# Minibinder design against a DUF721 domain-containing protein from Ignavibacteria bacterium

Target sequence: MSTDIKSLSQILNDVLNKYELNEIVEKNLLIEKFKEVVGEQIAKQVEFKNFEKGILTIEVESSSWKNEIFLLREQIIEKINNAFGKQIVKELKIL

Starting binder sequence: SEAAEKYFKELIKEADRLDEKSKKTGSLEYKRQAFLLGMAAVFEYKDVSGKSPDEVKELAFKYAKNDVIKNSIKEAVKILNN

The two are predicted to dock like this:
């Protein structure tokens, strides 16, 4: 590291203090974990519509992929919540 | 400046590397750090360069490889444009 810069720790602390980013970051991490859990092929078919009060709302146009996700919904919720160490998702709503 | 842009590039590369480490370890904490660093890189470069948020976004997209980091850049730019 040969640059004249703030440390990584200073940069992250400055951003956290200045911008109050917790909800934005948490939502985006949740979406990324969802994609990891269902896999890239299924993730491409999913549109993330909303996340409020523990309800993650997605839209899936393909009937076969919609049914697949529905059958796995409890497993998907469990894997996301385990990764976060808390009950962040209470319900998966599939449009 | 050229030095500021080089540092910006290095921060984006480090964010990509943290995301890769998250994938290898399964750690959400590394992914959280990666996402935050992508956002922080945008805020820092905007302050130093005086460029518009959209100009910073276009440059950041040249450096970022991972979708998670590109998404972090979009979120930071959204904040700056608000």
């Amino acid at each position: 590291m040969s640059t004249d810069i703030k440390s990584l720790s200073q940069i992250l602390n400055d951003v956290l203090n200045k911008y109050e980013l917790n909800e934005i970051v948490e939502k985006n991490l949740l979406i990324e974990k969802f994609k990891e859990v269902v896999g890239e092929q299924i993730a491409k078919q999913v549109e993330f519509k909303n996340f409020e009060k523990g309800i993650l709302t997605i839209e899936v146009e393909s009937s076969s992929w919609k049914n697949e996700i529905f059958l796995l919904r409890e497993q998907i919720i469990e894997k996301i919540n385990n990764a976060f160490g808390k009950q962040i998702v209470k319900e998966l709503k599939i449009l | 400046s050229e030095a500021a842009e080089k540092y910006f590039k290095e921060l984006i590369k480090e964010a990509d590397r943290l995301d890769e480490k998250s994938k290898k370890t399964g750690s959400l904490e590394y992914k959280r750090q990666a996402f935050l660093l992508g956002m922080a890189a945008v805020f820092e470069y905007k302050d130093v360069s005086g460029k518009s948020p959209d100009e910073v976004k276009e440059l950041a997209f040249k450096y970022a490889k991972n979708d998670v980091i590109k998404n972090s850049i979009k979120e930071a730019v959204k904040i700056l444009n608000n």

All structures and binding effects described here were predicted by computation, and none was measured.

## Asp47Trp and Val68Lys

In the starting binder, the first reference, Asp47 (helix 2) formed a salt bridge with target Lys18, and Val68 (helix 4) packed against target Glu32. The variant was a poorer predicted binder. Trp47 found no steady partner and Lys68 only grazed Glu32, so two contacts were probably given up for little return.

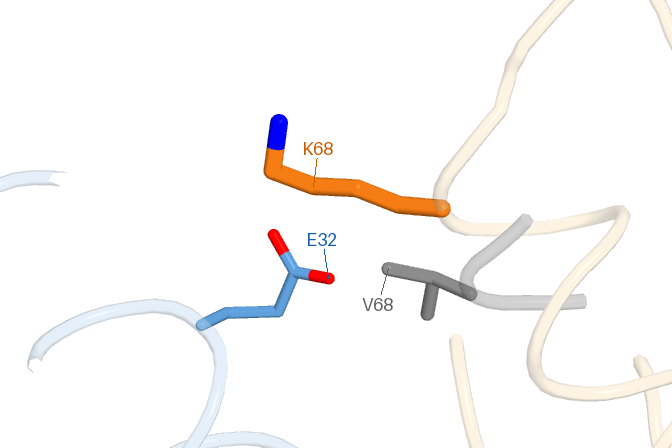
Val68Lys beside target Glu32, with the old side chain gray, the new one orange and target residues blue. In every panel, a dashed line is a polar contact in that particular model; a bond that most other predictions lack is treated as absent in the text.

## Asp19Tyr, Glu20Ala and Phe43Ile

Binder Asp19 and Glu20 (helix 1) had no steady target contacts, while Phe43 (helix 2) lay against target Val15 and Tyr19. Predicted affinity was essentially unchanged, and the reference stayed. Ile43 kept both partners and added target Leu21, suggesting that another sizeable hydrophobe could serve here. Neither helix 1 change engaged the target.

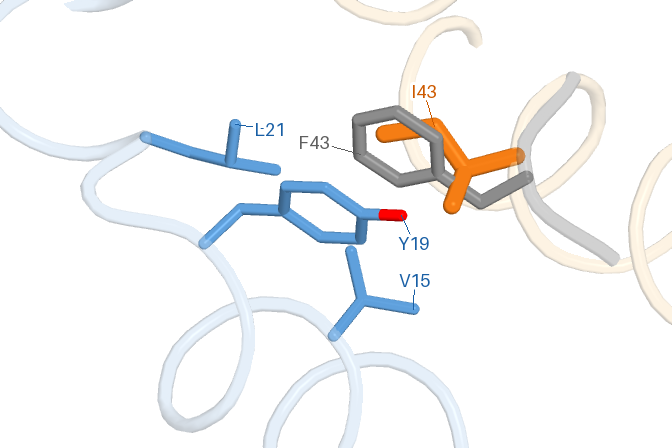
Phe43Ile with target Val15, Tyr19 and Leu21.

## Leu11Met, Leu28Tyr and Asn71Tyr

Leu11 (helix 1) touched target Ile11, Leu28 (helix 2) touched target Phe84, and Asn71 (helix 4) brushed target Glu32. These changes were expected to reduce affinity greatly. The complex could not be modelled with confidence, leaving no reliable contacts to explain the loss.

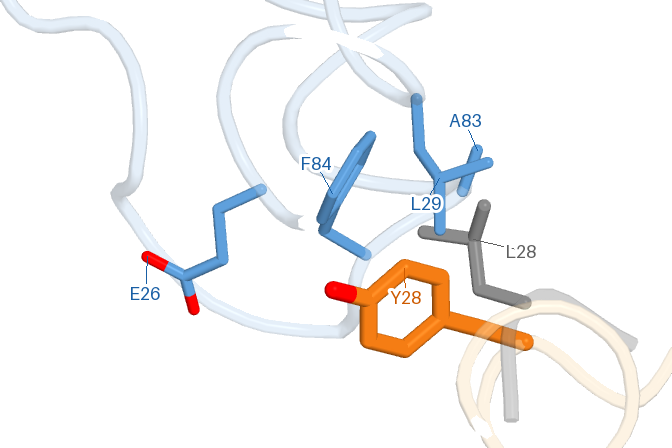
Leu28Tyr near target Glu26, Leu29, Ala83 and Phe84.

## Lys21Leu, Leu28Ile and Lys31Leu

Lys21 (helix 1) had no steady target partner; on helix 2, Leu28 met target Phe84 and Lys31 met target Leu29. This variant was a better predicted binder and became the reference, carrying all three changes forward. Ile28 reached Leu29 as well as Phe84, Leu31 stayed on Leu29, and binder Leu21 made no steady contact. A more hydrophobic cover for Leu29 plausibly helped, though no change was tested alone.

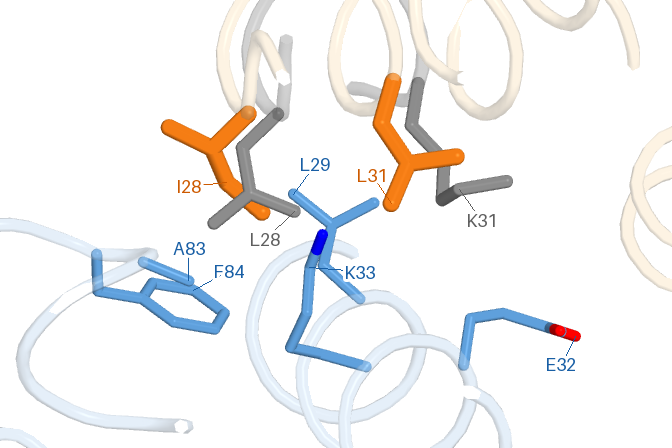
Leu28Ile and Lys31Leu with target Leu29, Glu32, Lys33, Ala83 and Phe84.

## Phe35Gln, Ala40Ser and Ile79Tyr

On helix 2, Phe35 contacted target Asn28 and Leu29, and Ala40 contacted target Val15. Ile79 (helix 4) rested on target Tyr19. The result was a much poorer predicted binder. Gln35 and Tyr79 hydrogen-bonded to the target backbone, and Ser40 remained on Val15. The new bonds may not have repaid the cost of placing polar groups against a largely nonpolar surface.

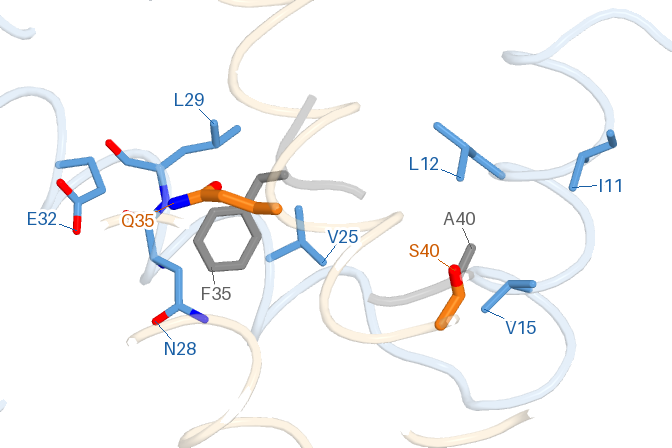
Phe35Gln and Ala40Ser with target residues including Val15, Asn28 and Leu29.

## Arg32Lys, Ala40Gly and Phe43Lys

Along helix 2, Arg32 touched target Leu29, Ala40 touched target Val15, and Phe43 covered target Val15 and Tyr19. Together the changes were expected to reduce affinity. Lys32 kept its contact, but Gly40 hardly reached the target, and Lys43 traded the ring's packing for a position near target Lys18. Lost hydrophobic contact and repulsion between like charges were likely contributors.

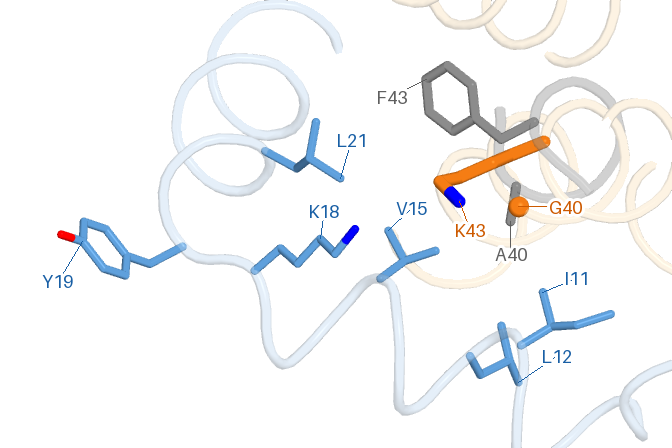
Phe43Lys and Ala40Gly with target residues including Val15, Lys18 and Tyr19.

## Arg32Val and Glu75Trp

Arg32 (helix 2) lay against target Leu29, and Glu75 (helix 4) against target Ile24. A large reduction in affinity was predicted. Both contacts survived, and Trp75 added packing and a hydrogen bond to target Asn28. Binder Ile28 lost target Leu29, but the contacts did not readily explain so large a drop.

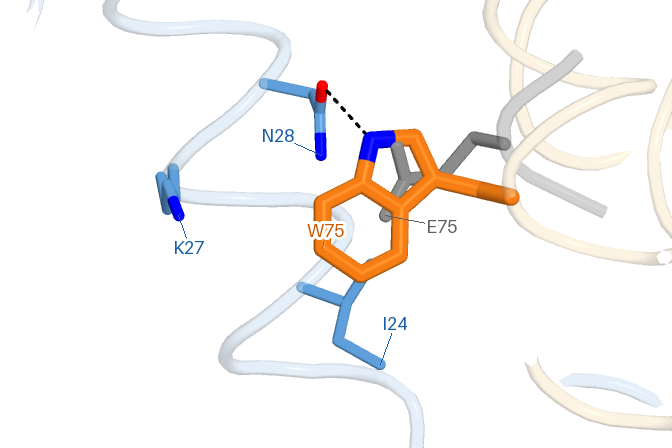
Glu75Trp with target Ile24, Lys27 and Asn28.

## Tyr7Lys, Glu44Asp and Asn71His

Tyr7 (helix 1) packed on target Ile5 and Ile11 and hydrogen-bonded to the backbone of target Lys6. Glu44 (helix 2) formed a salt bridge with that lysine, and Asn71 (helix 4) hydrogen-bonded to target Glu32. The variant was about as good a predicted binder as the reference, which was retained. Lys7 and Asp44 lost their steady contacts, while His71 bonded to target Asn28 and Glu32. Either the lost contacts mattered little or gains elsewhere offset them.

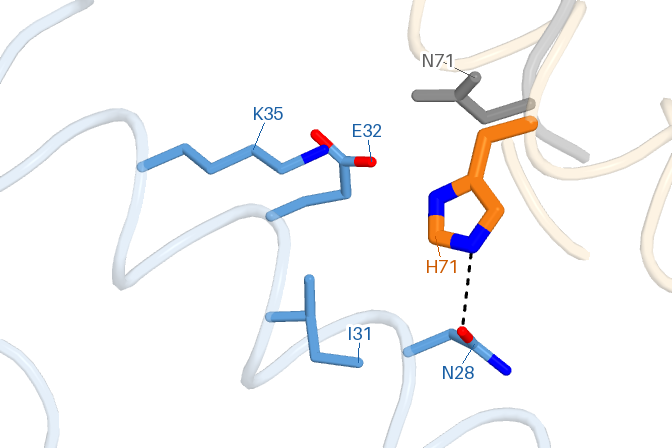
Asn71His with target Asn28, Ile31, Glu32 and Lys35.

## Glu75Phe and Ile79Leu

On helix 4, Glu75 contacted target Ile24 and Ile79 contacted target Tyr19. The pair was expected to reduce affinity sharply. Phe75 spanned target Ile24 and Asn28, Leu79 shifted to target Leu21, and binder Ile28 and Met39 lost target Leu29 and Leu21, respectively. As with tryptophan, a ring at position 75 may have disturbed the seating of helix 2, although neither was tested alone.

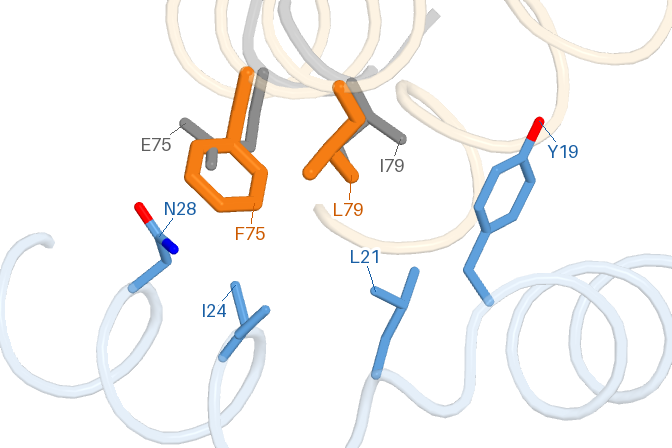
Glu75Phe and Ile79Leu with target Tyr19, Leu21, Ile24 and Asn28.

## Leu36Arg and Val68Ala

Leu36 (helix 2) packed against target Leu12 and Leu16, and Val68 against target Glu32. Little change in affinity was expected, so the reference stood. Arg36 touched target Leu16 and Val25, perhaps using its aliphatic stem in place of leucine, and Ala68 still reached Glu32. Binder Arg32 gained a salt bridge to target Glu26.

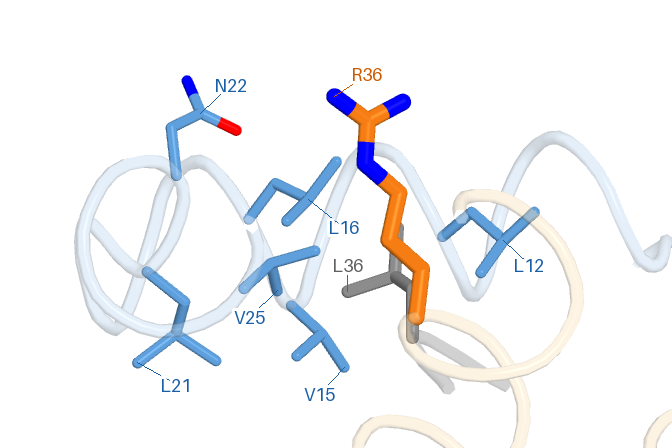
Leu36Arg with target residues including Leu12, Leu16 and Val25.

## Tyr7Val, Phe35Lys and Leu80Gln

Tyr7 engaged target Ile5, Lys6 and Ile11, Phe35 lay on target Asn28 and Leu29, and Leu80 (helix 4) skimmed target Tyr19. This combination made a far poorer predicted binder. Val7 and Gln80 had no steady partners, while Lys35 gained a hydrogen bond to Asn28 and a salt bridge to target Glu32. Since losing Tyr7 had been tolerated earlier, removal of the Phe35 ring was a plausible cause, though Gln80 could also have contributed.

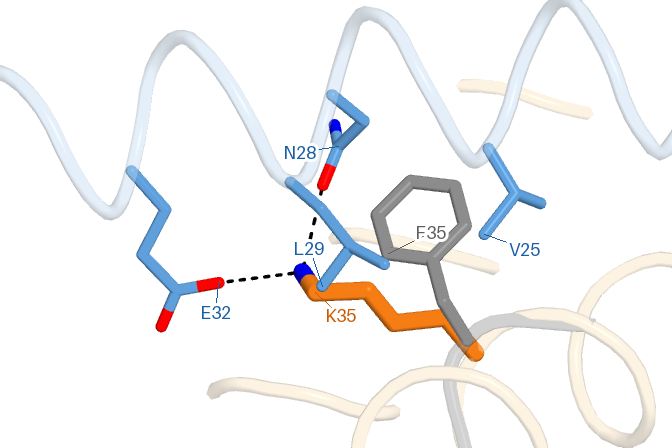
Phe35Lys with target Val25, Asn28, Leu29 and Glu32.

## Phe35Asp, Ala40Val and Phe43Ile

On helix 2, Phe35 touched target Asn28 and Leu29, Ala40 touched target Val15, and Phe43 touched target Val15 and Tyr19. Affinity was expected to fall. Asp35 hydrogen-bonded to Asn28 but left Leu29, Val40 added target Leu12, and Ile43 kept only Tyr19. Again, a polar residue at position 35 seemed an inadequate substitute for phenylalanine.

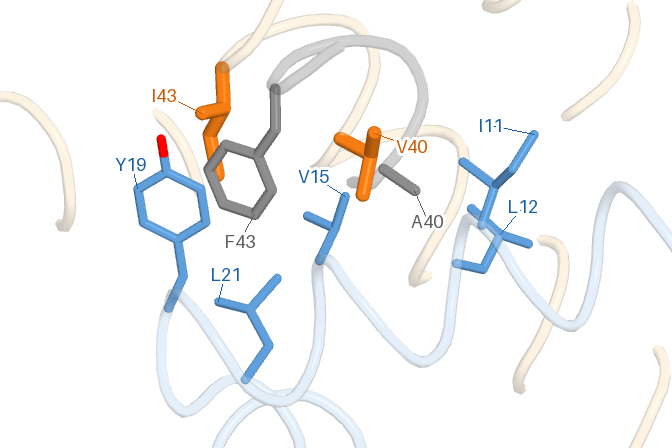
Ala40Val and Phe43Ile with target Ile11, Leu12, Val15, Tyr19 and Leu21.

## Leu31His and Ala40Arg

Leu31 rested on target Leu29 and Ala40 on target Val15, both from helix 2. The variant was a markedly poorer predicted binder. His31 added target Glu32 and Arg40 reached target Ile11, which binder Tyr7 and Leu11 both lost. The long, charged arginine may have crowded helix 1 away from this hydrophobic patch.

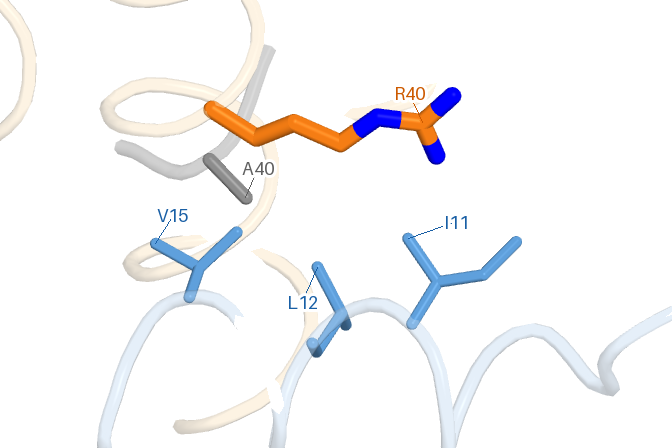
Ala40Arg with target Ile11, Leu12 and Val15.

## Leu31Asn, Leu36Lys and Asn71Gly

Leu31 contacted target Leu29, Leu36 contacted target Leu12 and Leu16, and Asn71 hydrogen-bonded to target Glu32. These changes were expected to reduce affinity. Asn31 stayed on Leu29, Lys36 met target Leu16 and Val25, and Gly71 lost the bond. Arginine had been tolerated with the same partners at position 36, so a more polar position 31 or a helix-weakening glycine seemed likelier causes.

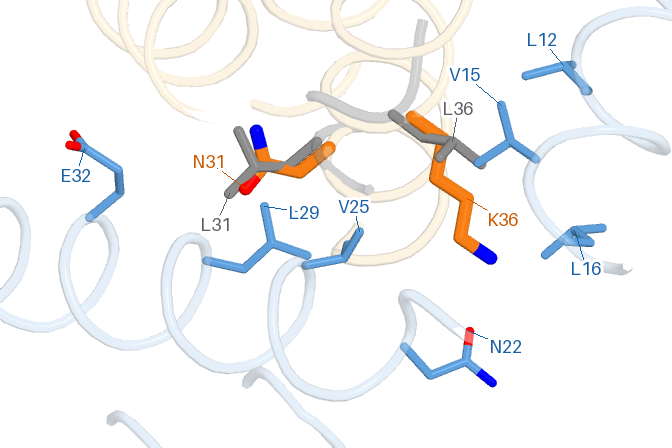
Leu36Lys and Leu31Asn with target residues including Leu16, Val25 and Leu29.

## Asp19Tyr and Val68Phe

Asp19 (helix 1) had no steady target contact, and Val68 (helix 4) packed against target Glu32. The pair was expected to enhance affinity, and both changes entered the new reference. Binder Tyr19 packed on and hydrogen-bonded to Glu32, Phe68 covered target Leu29 and Glu32, and binder Leu31 also reached Glu32. Tyrosine at position 19 had made no steady contact earlier, so its role may have depended on Phe68 or the intervening changes.

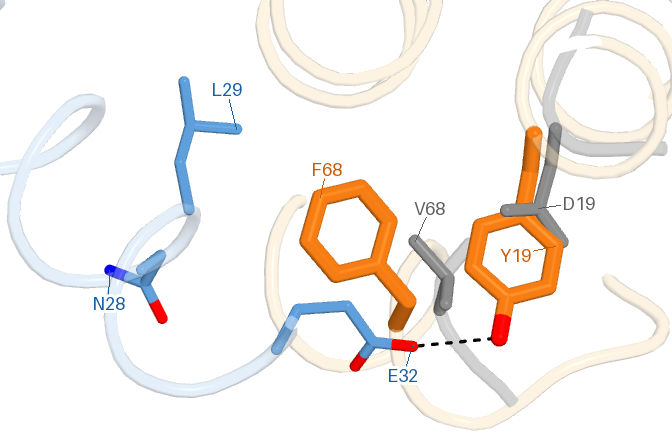
Val68Phe and Asp19Tyr with target Asn28, Leu29 and Glu32.

## Leu31Asn and Phe43Val

Leu31 now touched target Leu29, Glu32 and Lys33, while Phe43 covered target Val15 and Tyr19. A poorer predicted binder resulted. Asn31 retained only Leu29, Val43 had no steady contact, and binder Phe68 lost Leu29. The smaller side chains probably left both patches less well covered.

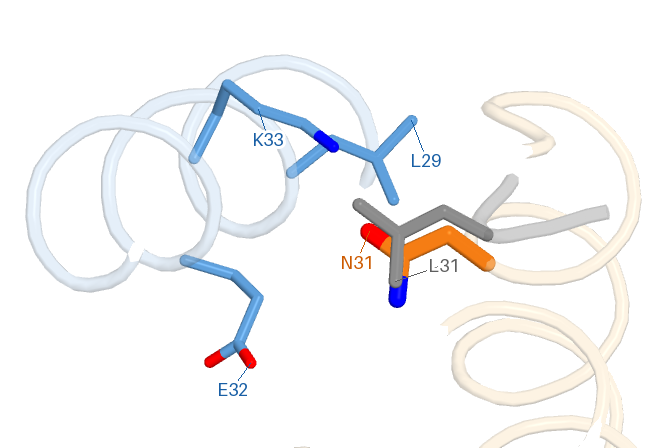
Leu31Asn with target Leu29, Glu32 and Lys33.

## The final design and the target's preferences

The best design combined Asp19Tyr, Lys21Leu, Leu28Ile, Lys31Leu and Val68Phe. It was a far better predicted binder than the start, with a confidently modelled interface.

Final binder sequence: SEAAEKYFKELIKEADRLYELSKKTGSIEYLRQAFLLGMAAVFEYKDVSGKSPDEVKELAFKYAKNDFIKNSIKEAVKILNN

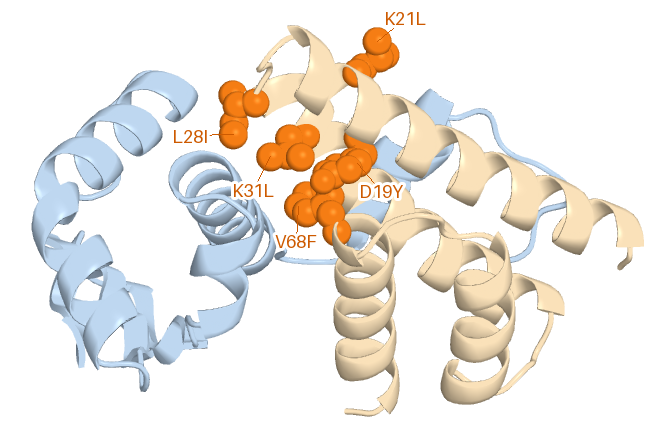
The final complex, with the target pale blue, the binder pale orange and side chains that differ from the start as orange spheres.

The predictions favored a largely hydrophobic face on binder helix 2, though changes were always tested in groups. Binder Ile28 and Leu31, joined by Phe68 from helix 4, surrounded target Leu29, with Ile28 also reaching target Phe84. Phenylalanine was favored at position 35 against target Val25 and Asn28, alanine at 40 against target Val15, and a large hydrophobe at 43 against target Val15 and Tyr19. On helix 4, Glu75 and Ile79 were best retained beside target Ile24.

Polar contacts supplemented this packing: binder Tyr19 bonded to target Glu32, and binder Lys23 and Glu44 formed salt bridges with target Glu36 and Lys6, respectively. Binder positions 7, 36 and 44 appeared more tolerant of change. The predictions disfavored variants with polar replacements at 31 or 35, any tested replacement of Ala40, lysine or valine at 43, or an aromatic ring at 75, even when these added hydrogen bonds.